Nanobody design against a Pontibacter helix-turn-helix protein

The target is a helix-turn-helix protein from Pontibacter, or possibly one domain of it.

Target sequence: MIFVIVSSCSVVKQREELLKALGIKIKEARIAKGLSHVQLASEADIAVSQVWRIETGKVNVTVVTLYAIADALDVSIYELLDSSRRGI

Starting nanobody, numbered sequentially along the chain: QVQLQESGGGLVQAGGSLRLSCAASGSISSDYLMTWYRQAPGKQREWVATMTDDGEKSYASSVEGRFTLSRDNAKNTVYLQMNSLKPEDTAVYYCNLFDDLDDYWGQGTQVTVSS

Predicted starting complex, target first:
Amino acid sequence: MIFVIVSSCSVVKQREELLKALGIKIKEARIAKGLSHVQLASEADIAVSQVWRIETGKVNVTVVTLYAIADALDVSIYELLDSSRRGI
Amino acid sequence: QVQLQESGGGLVQAGGSLRLSCAASGSISSDYLMTWYRQAPGKQREWVATMTDDGEKSYASSVEGRFTLSRDNAKNTVYLQMNSLKPEDTAVYYCNLFDDLDDYWGQGTQVTVSS
């Protein structure tokens, strides 16, 4: 017996894609600045695990944390949020 | 559950080399971050080096150029090659691994560098 799960799966996938896209932007900015995960964590005053989980899209980062990361990276928060993929 | 086991520590003269291993038992995620820390007696734990599953590596300035990370995925093992050892490298070395939801620590391996 096979069932199709449609609506809640689609919303979860869209959220996951947005968080992954944000994480990629953060990672790119961190590497461009030459910072390790540990150094960014220290600069942003968050746990090392949080930096890595944010960069890999595993957590829904708070706005306050995102501002701290942007400040540590010396980039605009808008540069980090400039992810435009809208999935189905 | 994942368990980490460090090995390869010991006594070595200054200028010598050791290779530490951090072996994971159990099933780990394909995404992970592995870090070496060290702690000397009476000092705070200090970051040494970090490797991600996709091969990004970083090192503390005190060890850069002397320590090198590598891995053997078939053995679920990450290595820390420590060259040009100095007495100030004397510490217990711990491996730490983050995967999707959890963090794991080994029990540590002693490295002692005599002058």

All structures and binding effects described here are predictions, and none has been measured.

Q: The first step is Glu56Asp + Phe98Asp. Glu56 in the binder's CDR2 forms a salt bridge with the target's Arg30, and Phe98 in CDR3 rests against target Val48, Ser49 and Trp52. What happens?

A: The variant comes out far behind the starting design in the prediction, with no reliable binding position. A carboxylate probably suits the largely nonpolar patch under Phe98 poorly, though shortening Glu56 may also matter.

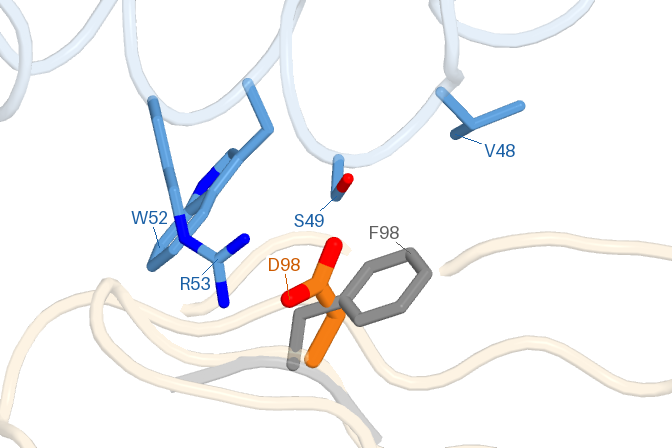
Phe98Asp is laid onto the earlier pose near target Val48, Ser49, Trp52 and Arg53, with the old side chain gray, the new one orange and target residues blue. Here and below, any dashes link polar atoms that lie close in one sampled model; the discussion ignores those that don't recur across predictions.

Q: What about Tyr32Val + Asp100Glu? Tyr32 in CDR1 grazes the target's Trp52, while Asp100 in CDR3 has a backbone hydrogen bond to target Arg53 and a salt bridge with Lys58.

A: This pair also falls far behind, and its placement is uncertain. Losing the ring could unsettle CDR1, or the longer acid could fit badly; the two effects cannot be separated.

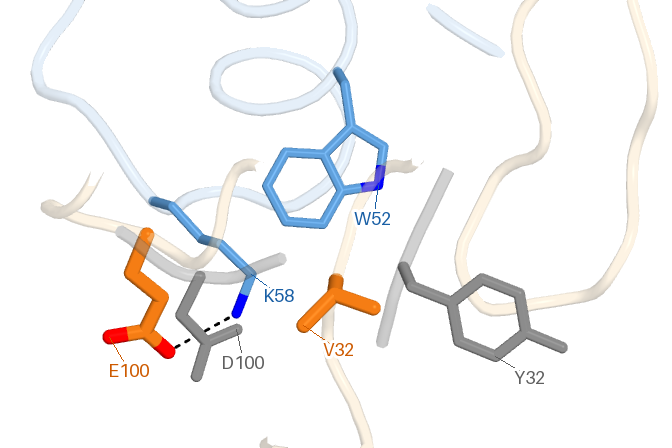
Asp100Glu and Tyr32Val are shown with target Trp52 and Lys58.

Q: Asp31 in CDR1 lies against the target's Trp52 and pairs with its Lys58, and Asp53 in CDR2 brushes the same tryptophan. How does Asp31Phe + Asp53Glu fare?

A: It lands far behind, without a dependable pose. Phenylalanine cannot keep the salt bridge and may be too bulky here, but the change at binder position 53 could share the blame.

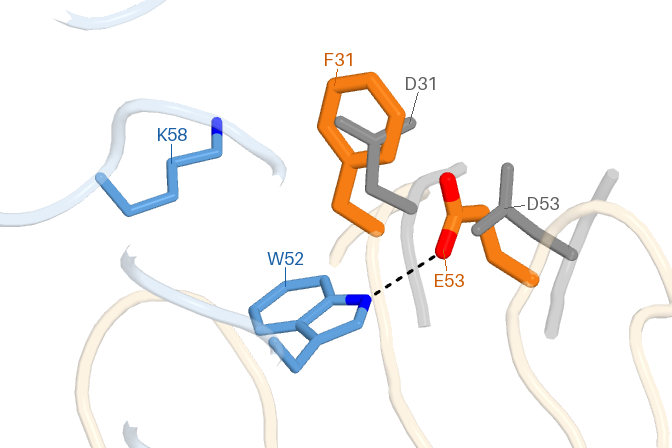
Asp31Phe and Asp53Glu are shown with target Trp52 and Lys58.

Q: Next is Tyr32Thr + Asp99Asn + Asp103Tyr. Tyr32 skims the target's Trp52; in CDR3, Asp99 has a backbone hydrogen bond to target Arg53, which Asp103 touches lightly. What follows?

A: The prediction puts it far behind and finds no convincing placement. Removing two acids near an arginine may weaken the attraction, and position 32 again loses its ring.

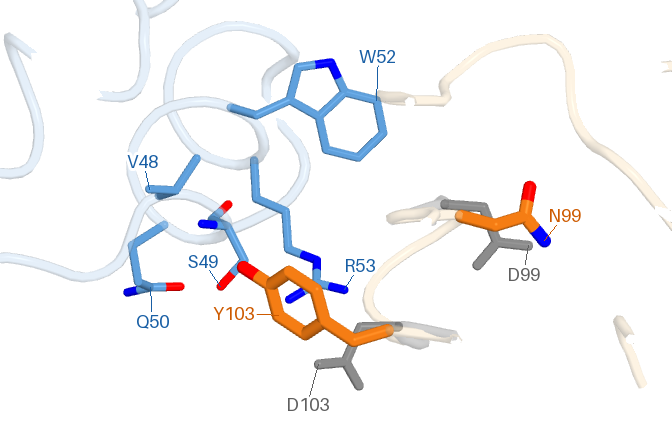
Asp103Tyr and Asp99Asn are laid onto the earlier pose near target Ser49, Trp52 and Arg53.

Q: How does Asp31His + Tyr32Trp + Phe98Val do? All three old residues touch the target's Trp52, Tyr32 only faintly. Asp31 also pairs with target Lys58, and Phe98 covers Val48 and Ser49.

A: It comes out ahead in the prediction and becomes the current lead. Val98 keeps target Ser49 and Trp52 but leaves Val48. His31 loses the salt bridge, and both it and Trp32 make only light contact. Elsewhere, the binder's framework Trp47 gains target Gln39, Thr52 settles against target Trp52, and Asp100 against Lys58. A smaller nonpolar residue at 98 may let the surfaces sit closer, though no change is tested alone.

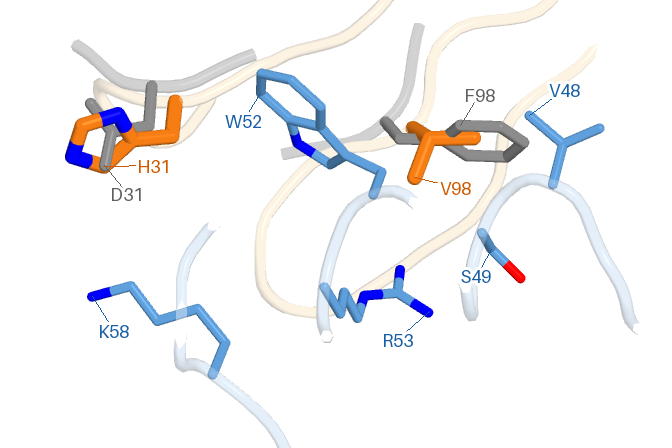
Phe98Val and Asp31His are shown with target Val48, Ser49, Trp52 and Lys58.

Q: In CDR1, Leu33 sits against the target's His37 and Trp52, and Thr35 grazes its Val38. The binder's Thr52, in CDR2, leans on target Trp52. What does Leu33Ile + Thr35Trp + Thr52Gln bring?

A: The result is far behind the current lead, with no trustworthy pose. The larger residues may crowd the interface, and isoleucine branches differently from leucine, which could spoil a snug fit.

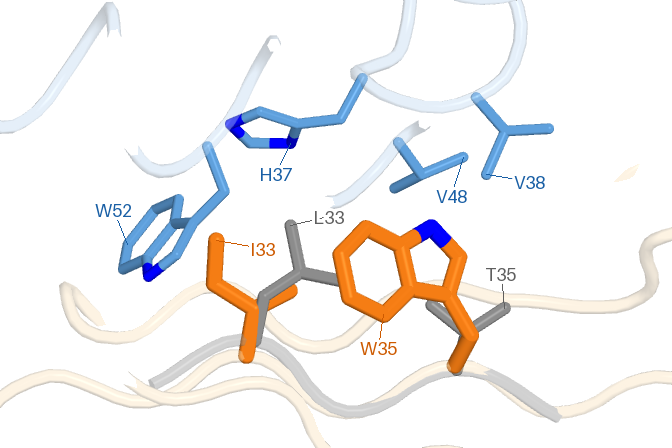
Leu33Ile and Thr35Trp are laid onto the earlier pose near target His37, Val38, Val48 and Trp52.

Q: And Thr35Leu + Val98Asp + Asp102Tyr? Thr35 just reaches the target's Val38, Val98 meets its Ser49 and Trp52, and Asp102 in CDR3 has a backbone hydrogen bond to its Arg53.

A: Far behind is the predicted outcome, and the binding position is unresolved. Both variants with aspartate at 98 fare this way, suggesting that the patch disfavors an acid, although each carries other changes.

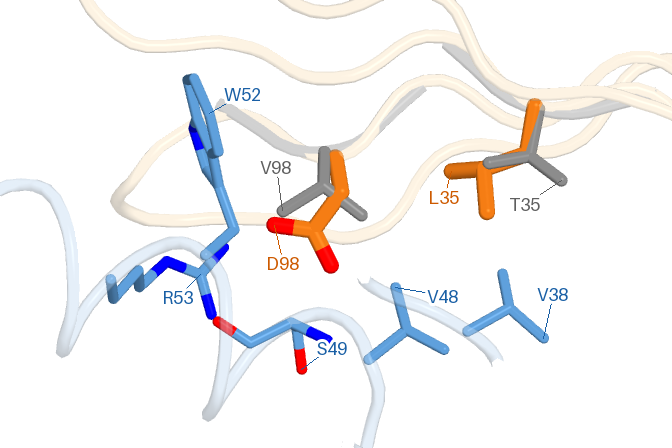
Val98Asp and Thr35Leu are laid onto the earlier pose near target Val38, Ser49 and Trp52.

Q: What comes of Trp32Tyr + Thr52Ser + Asp99Trp? The binder's Trp32 touches target Trp52 lightly and its Thr52 more firmly, while Asp99 has a backbone hydrogen bond to target Arg53.

A: This variant comes out behind. Tyr32 and Trp99 only graze target Trp52, the bond from position 99 disappears, and Ser52 merely brushes target His37. The binder's Asp53 gains a hydrogen bond to target Trp52, but Trp47 slips off Ser36 and Gln39, and Asp100 loses its close fit against Lys58. These scattered losses suggest a looser interface.

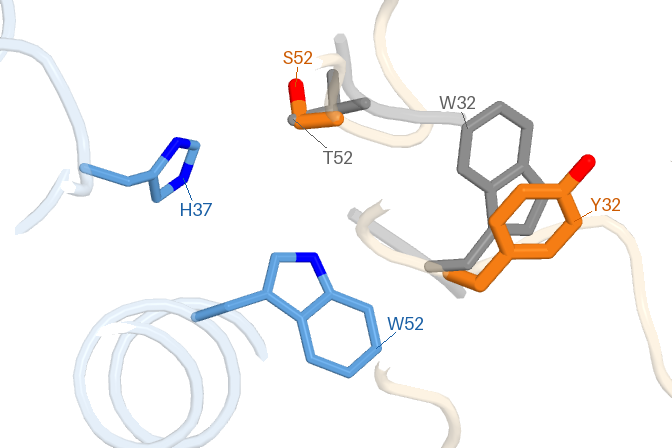
Thr52Ser and Trp32Tyr are shown with target His37 and Trp52.

Q: The binder's Leu33 contacts target His37 and Trp52, and its Thr52 also meets that tryptophan. Where does Leu33Asn + Thr52Ser land?

A: It lands far behind, with no settled pose. Ser52 allowed a pose in the previous step, so suspicion falls on polar asparagine replacing leucine against the target's rings.

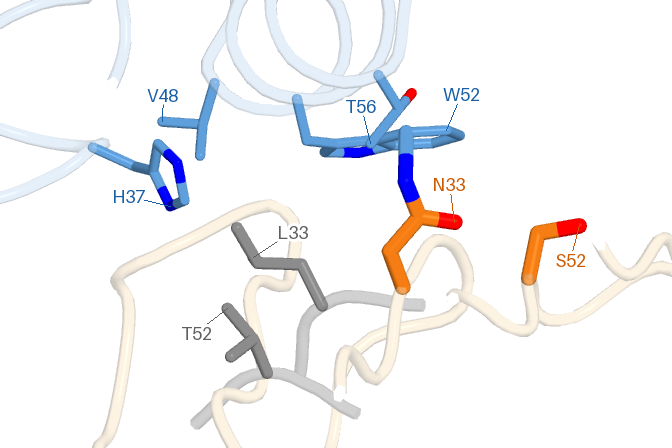
Leu33Asn and Thr52Ser are shown with target His37, Val48, Trp52 and Thr56.

Q: His31 makes faint contact with the target's Trp52 and Lys58, and the binder's Asp53 skims Trp52. What is the effect of His31Glu + Asp53Ser?

A: The pair comes out ahead in the prediction and is carried forward as the current lead. Glu31 lies against both target residues and restores the salt bridge to Lys58, plausibly because it combines a nonpolar stem with a charged tip. Ser53 has no lasting contact, so its share is unclear. The binder's Trp47 loses target Gln39, and Thr52 eases off target Trp52.

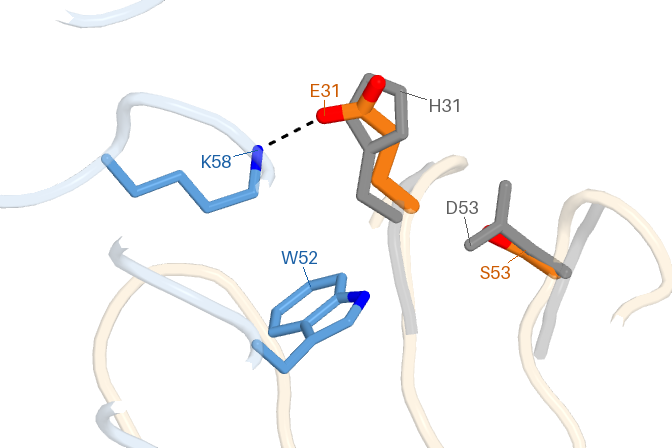
His31Glu and Asp53Ser are shown with target Trp52 and Lys58.

Q: Now comes Ser58Gln + Asp99Gln + Asp103Glu. Ser58 in CDR2 grazes the target's Ser36. Asp99 has a backbone hydrogen bond to target Arg53, with which Asp103 now forms a salt bridge. How does it compare?

A: The prediction places it ahead, and all three changes enter the current lead. Gln58 rests on target Ser36 and hydrogen bonds to both the backbone and side chain of His37. Gln99 and Glu103 lose their bonds to Arg53 and keep only light contacts. Glu56 gains target Ile31 but sits near the like-charged Glu55. At target Lys58, Asp100 loses its salt bridge and Glu31 fits less closely. Glutamine's reach at 58 looks helpful, but these mixed contacts do not establish the cause.

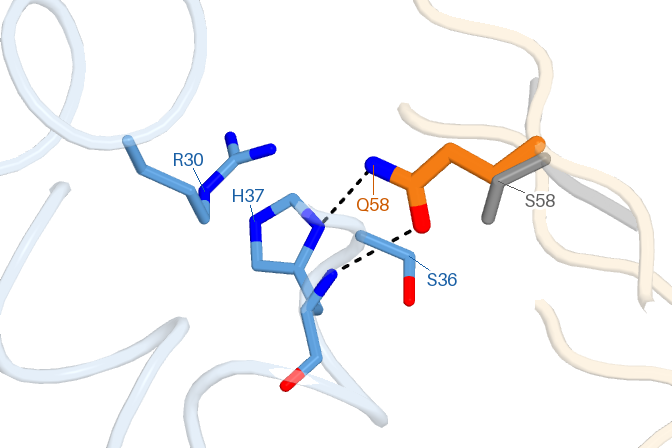
Ser58Gln is shown with target Arg30, Ser36 and His37.

Q: What of Glu31Asp + Asp54Thr + Val98Pro? Glu31 lies on the target's Trp52 and pairs with its Lys58, Asp54 in CDR2 pairs with its Lys27, and Val98 meets its Ser49 and Trp52.

A: The variant drops far behind. Asp31 now touches target Thr56 instead, Thr54 only brushes Lys27, and Pro98 keeps valine's contacts. Losing both salt bridges is a likely cause. Aspartate at 31 does reach Lys58 in the starting design, so its shorter length is not the whole explanation.

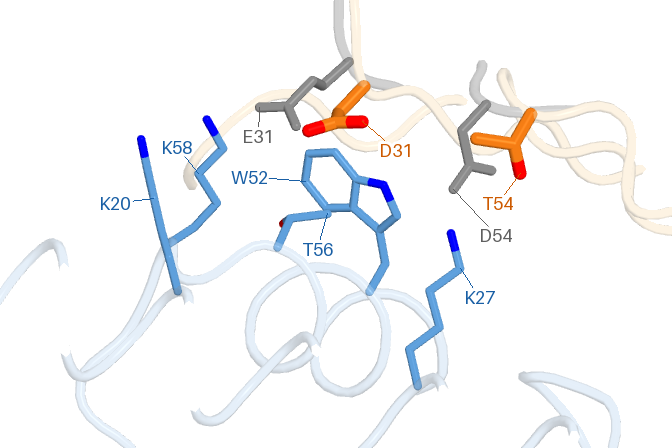
Glu31Asp and Asp54Thr are shown with target Lys27, Trp52, Thr56 and Lys58.

Q: Neither Ile28 in CDR1 nor Lys57 in CDR2 keeps steady contact with the target. What does Ile28Val + Lys57Leu do?

A: It comes out about level, and the current lead stays. The new residues also remain off the target, which probably explains the tolerance. Glu56 moves away from target Ile31 and Glu55.

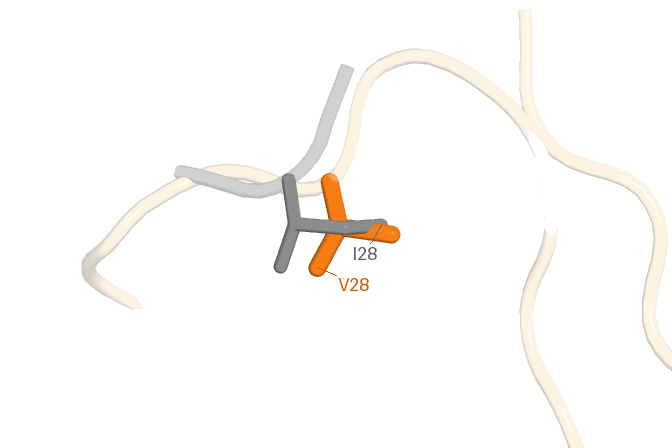
Ile28Val is shown, with no target residue near enough to draw.

Q: The binder's Trp32 grazes target Trp52, and Leu101 in CDR3 has a backbone hydrogen bond to target Arg53. How does Trp32Tyr + Leu101Tyr turn out?

A: It finishes behind in the prediction. Tyr32 still grazes the tryptophan, while Tyr101 keeps the Arg53 bond, leans on target Lys58 and hydrogen bonds to its backbone. The binder's Thr52 regains target Trp52, but Glu31 loses its hold there. Both returns to Tyr32 trail, hinting that tryptophan supports CDR1 better, though neither isolates it.

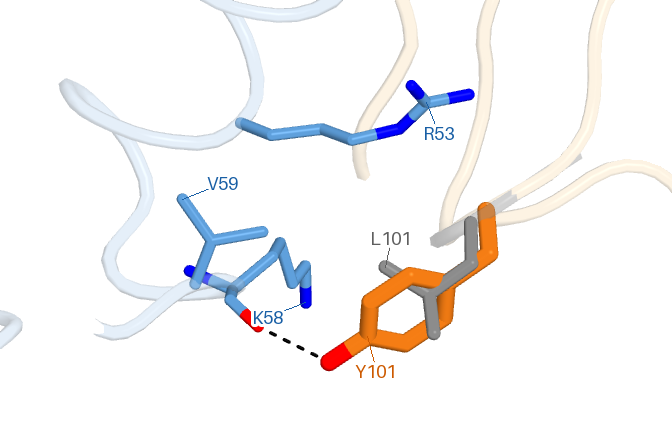
Leu101Tyr is shown with target Arg53, Lys58 and Val59.

Q: What happens with Ile28Val + Thr52Ala + Gln58Ser? Ile28 is off the target, Thr52 now skims the target's His37, and Gln58 contacts its Ser36 and hydrogen bonds to His37.

A: The two designs come out roughly even, so nothing is carried forward. Val28 stays clear, Ala52 still skims His37, and Ser58 only grazes Ser36. Losing glutamine's hydrogen bonds costs little here, which weakens the case that they drove the earlier gain.

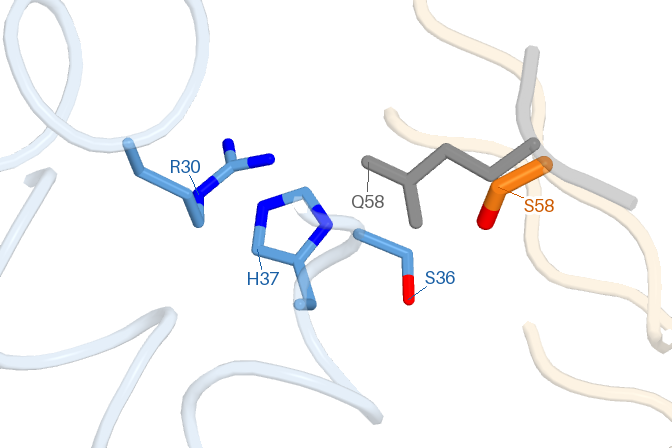
Gln58Ser is shown with target Arg30, Ser36 and His37.

Q: And Thr52Ala + Lys57Leu + Gln58Ser? Thr52 lightly touches the target's His37, Lys57 has no steady partner, and Gln58 holds target Ser36 and His37.

A: The prediction is again about level, leaving the current lead in place. Ala52 and Ser58 make light contacts, and Leu57 has no lasting one. Glu56 leaves target Ile31 and Glu55, so reduced repulsion might offset the lost contacts.

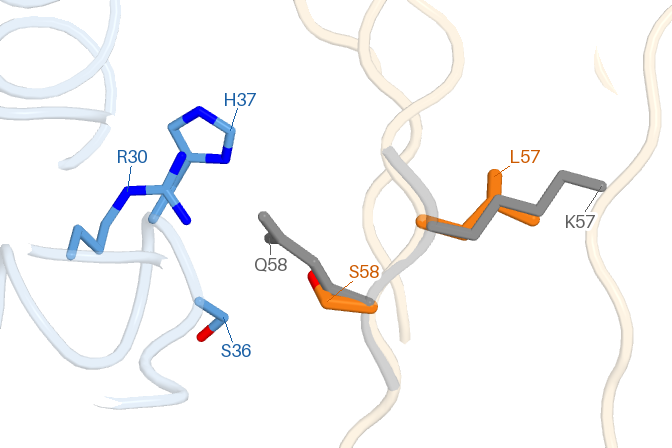
Gln58Ser and Lys57Leu are shown with target Arg30, Ser36 and His37.

Q: Leu33 rests against the target's His37 and Trp52, and Asp102 has a backbone hydrogen bond to its Arg53. How does Leu33Ser + Asp102Glu fare?

A: It comes out far behind, with no credible pose. Every variant replacing Leu33 does likewise, suggesting that leucine's shape and nonpolar surface both matter. However, both variants replacing Asp102 also fall far behind.

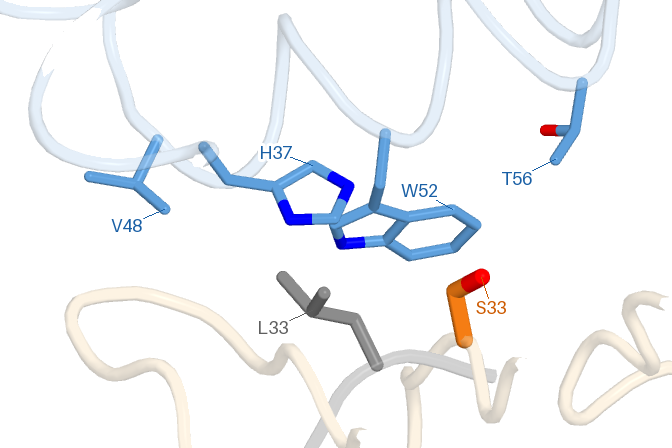
Leu33Ser is shown with target His37, Val48, Trp52 and Thr56.

Q: Which design is best overall?

A: The lead from step 11, which comes out far ahead of the start in the prediction and has a confidently modelled interface. It carries Asp31Glu + Tyr32Trp + Asp53Ser + Ser58Gln + Phe98Val + Asp99Gln + Asp103Glu.

Final sequence: QVQLQESGGGLVQAGGSLRLSCAASGSISSEWLMTWYRQAPGKQREWVATMTSDGEKQYASSVEGRFTLSRDNAKNTVYLQMNSLKPEDTAVYYCNLVQDLDEYWGQGTQVTVSS

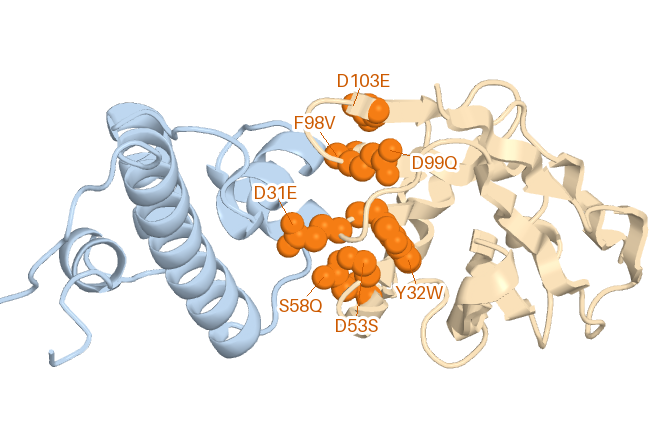
The whole final complex is shown with the target pale blue, the binder pale orange and side chains that differ from the start as orange spheres.

Q: What does this target want from a binder?

A: The predictions favor nonpolar contact around the target's Trp52: leucine at binder position 33, which also meets target His37, and a compact residue such as valine at 98. Framework Trp47 covers target Ser36 and Val38, and tryptophan appears preferable at binder position 32.

Around this center they favor acids facing the target's basic residues, with Glu31 at Lys58, Asp54 at Lys27 and Glu56 at Arg30. Binder residues 100 to 102 hold target Arg53 through backbone hydrogen bonds. Binder positions 28 and 57 tolerate the changes tried, as do alanine at 52 and serine at 58.

The predictions disfavor replacing Leu33, putting an acid at 98, enlarging Thr35, shrinking position 32, altering Asp100 or Asp102, and losing the Lys27 and Lys58 salt bridges together. Each warning comes from combined changes, so the role of any single residue remains an inference.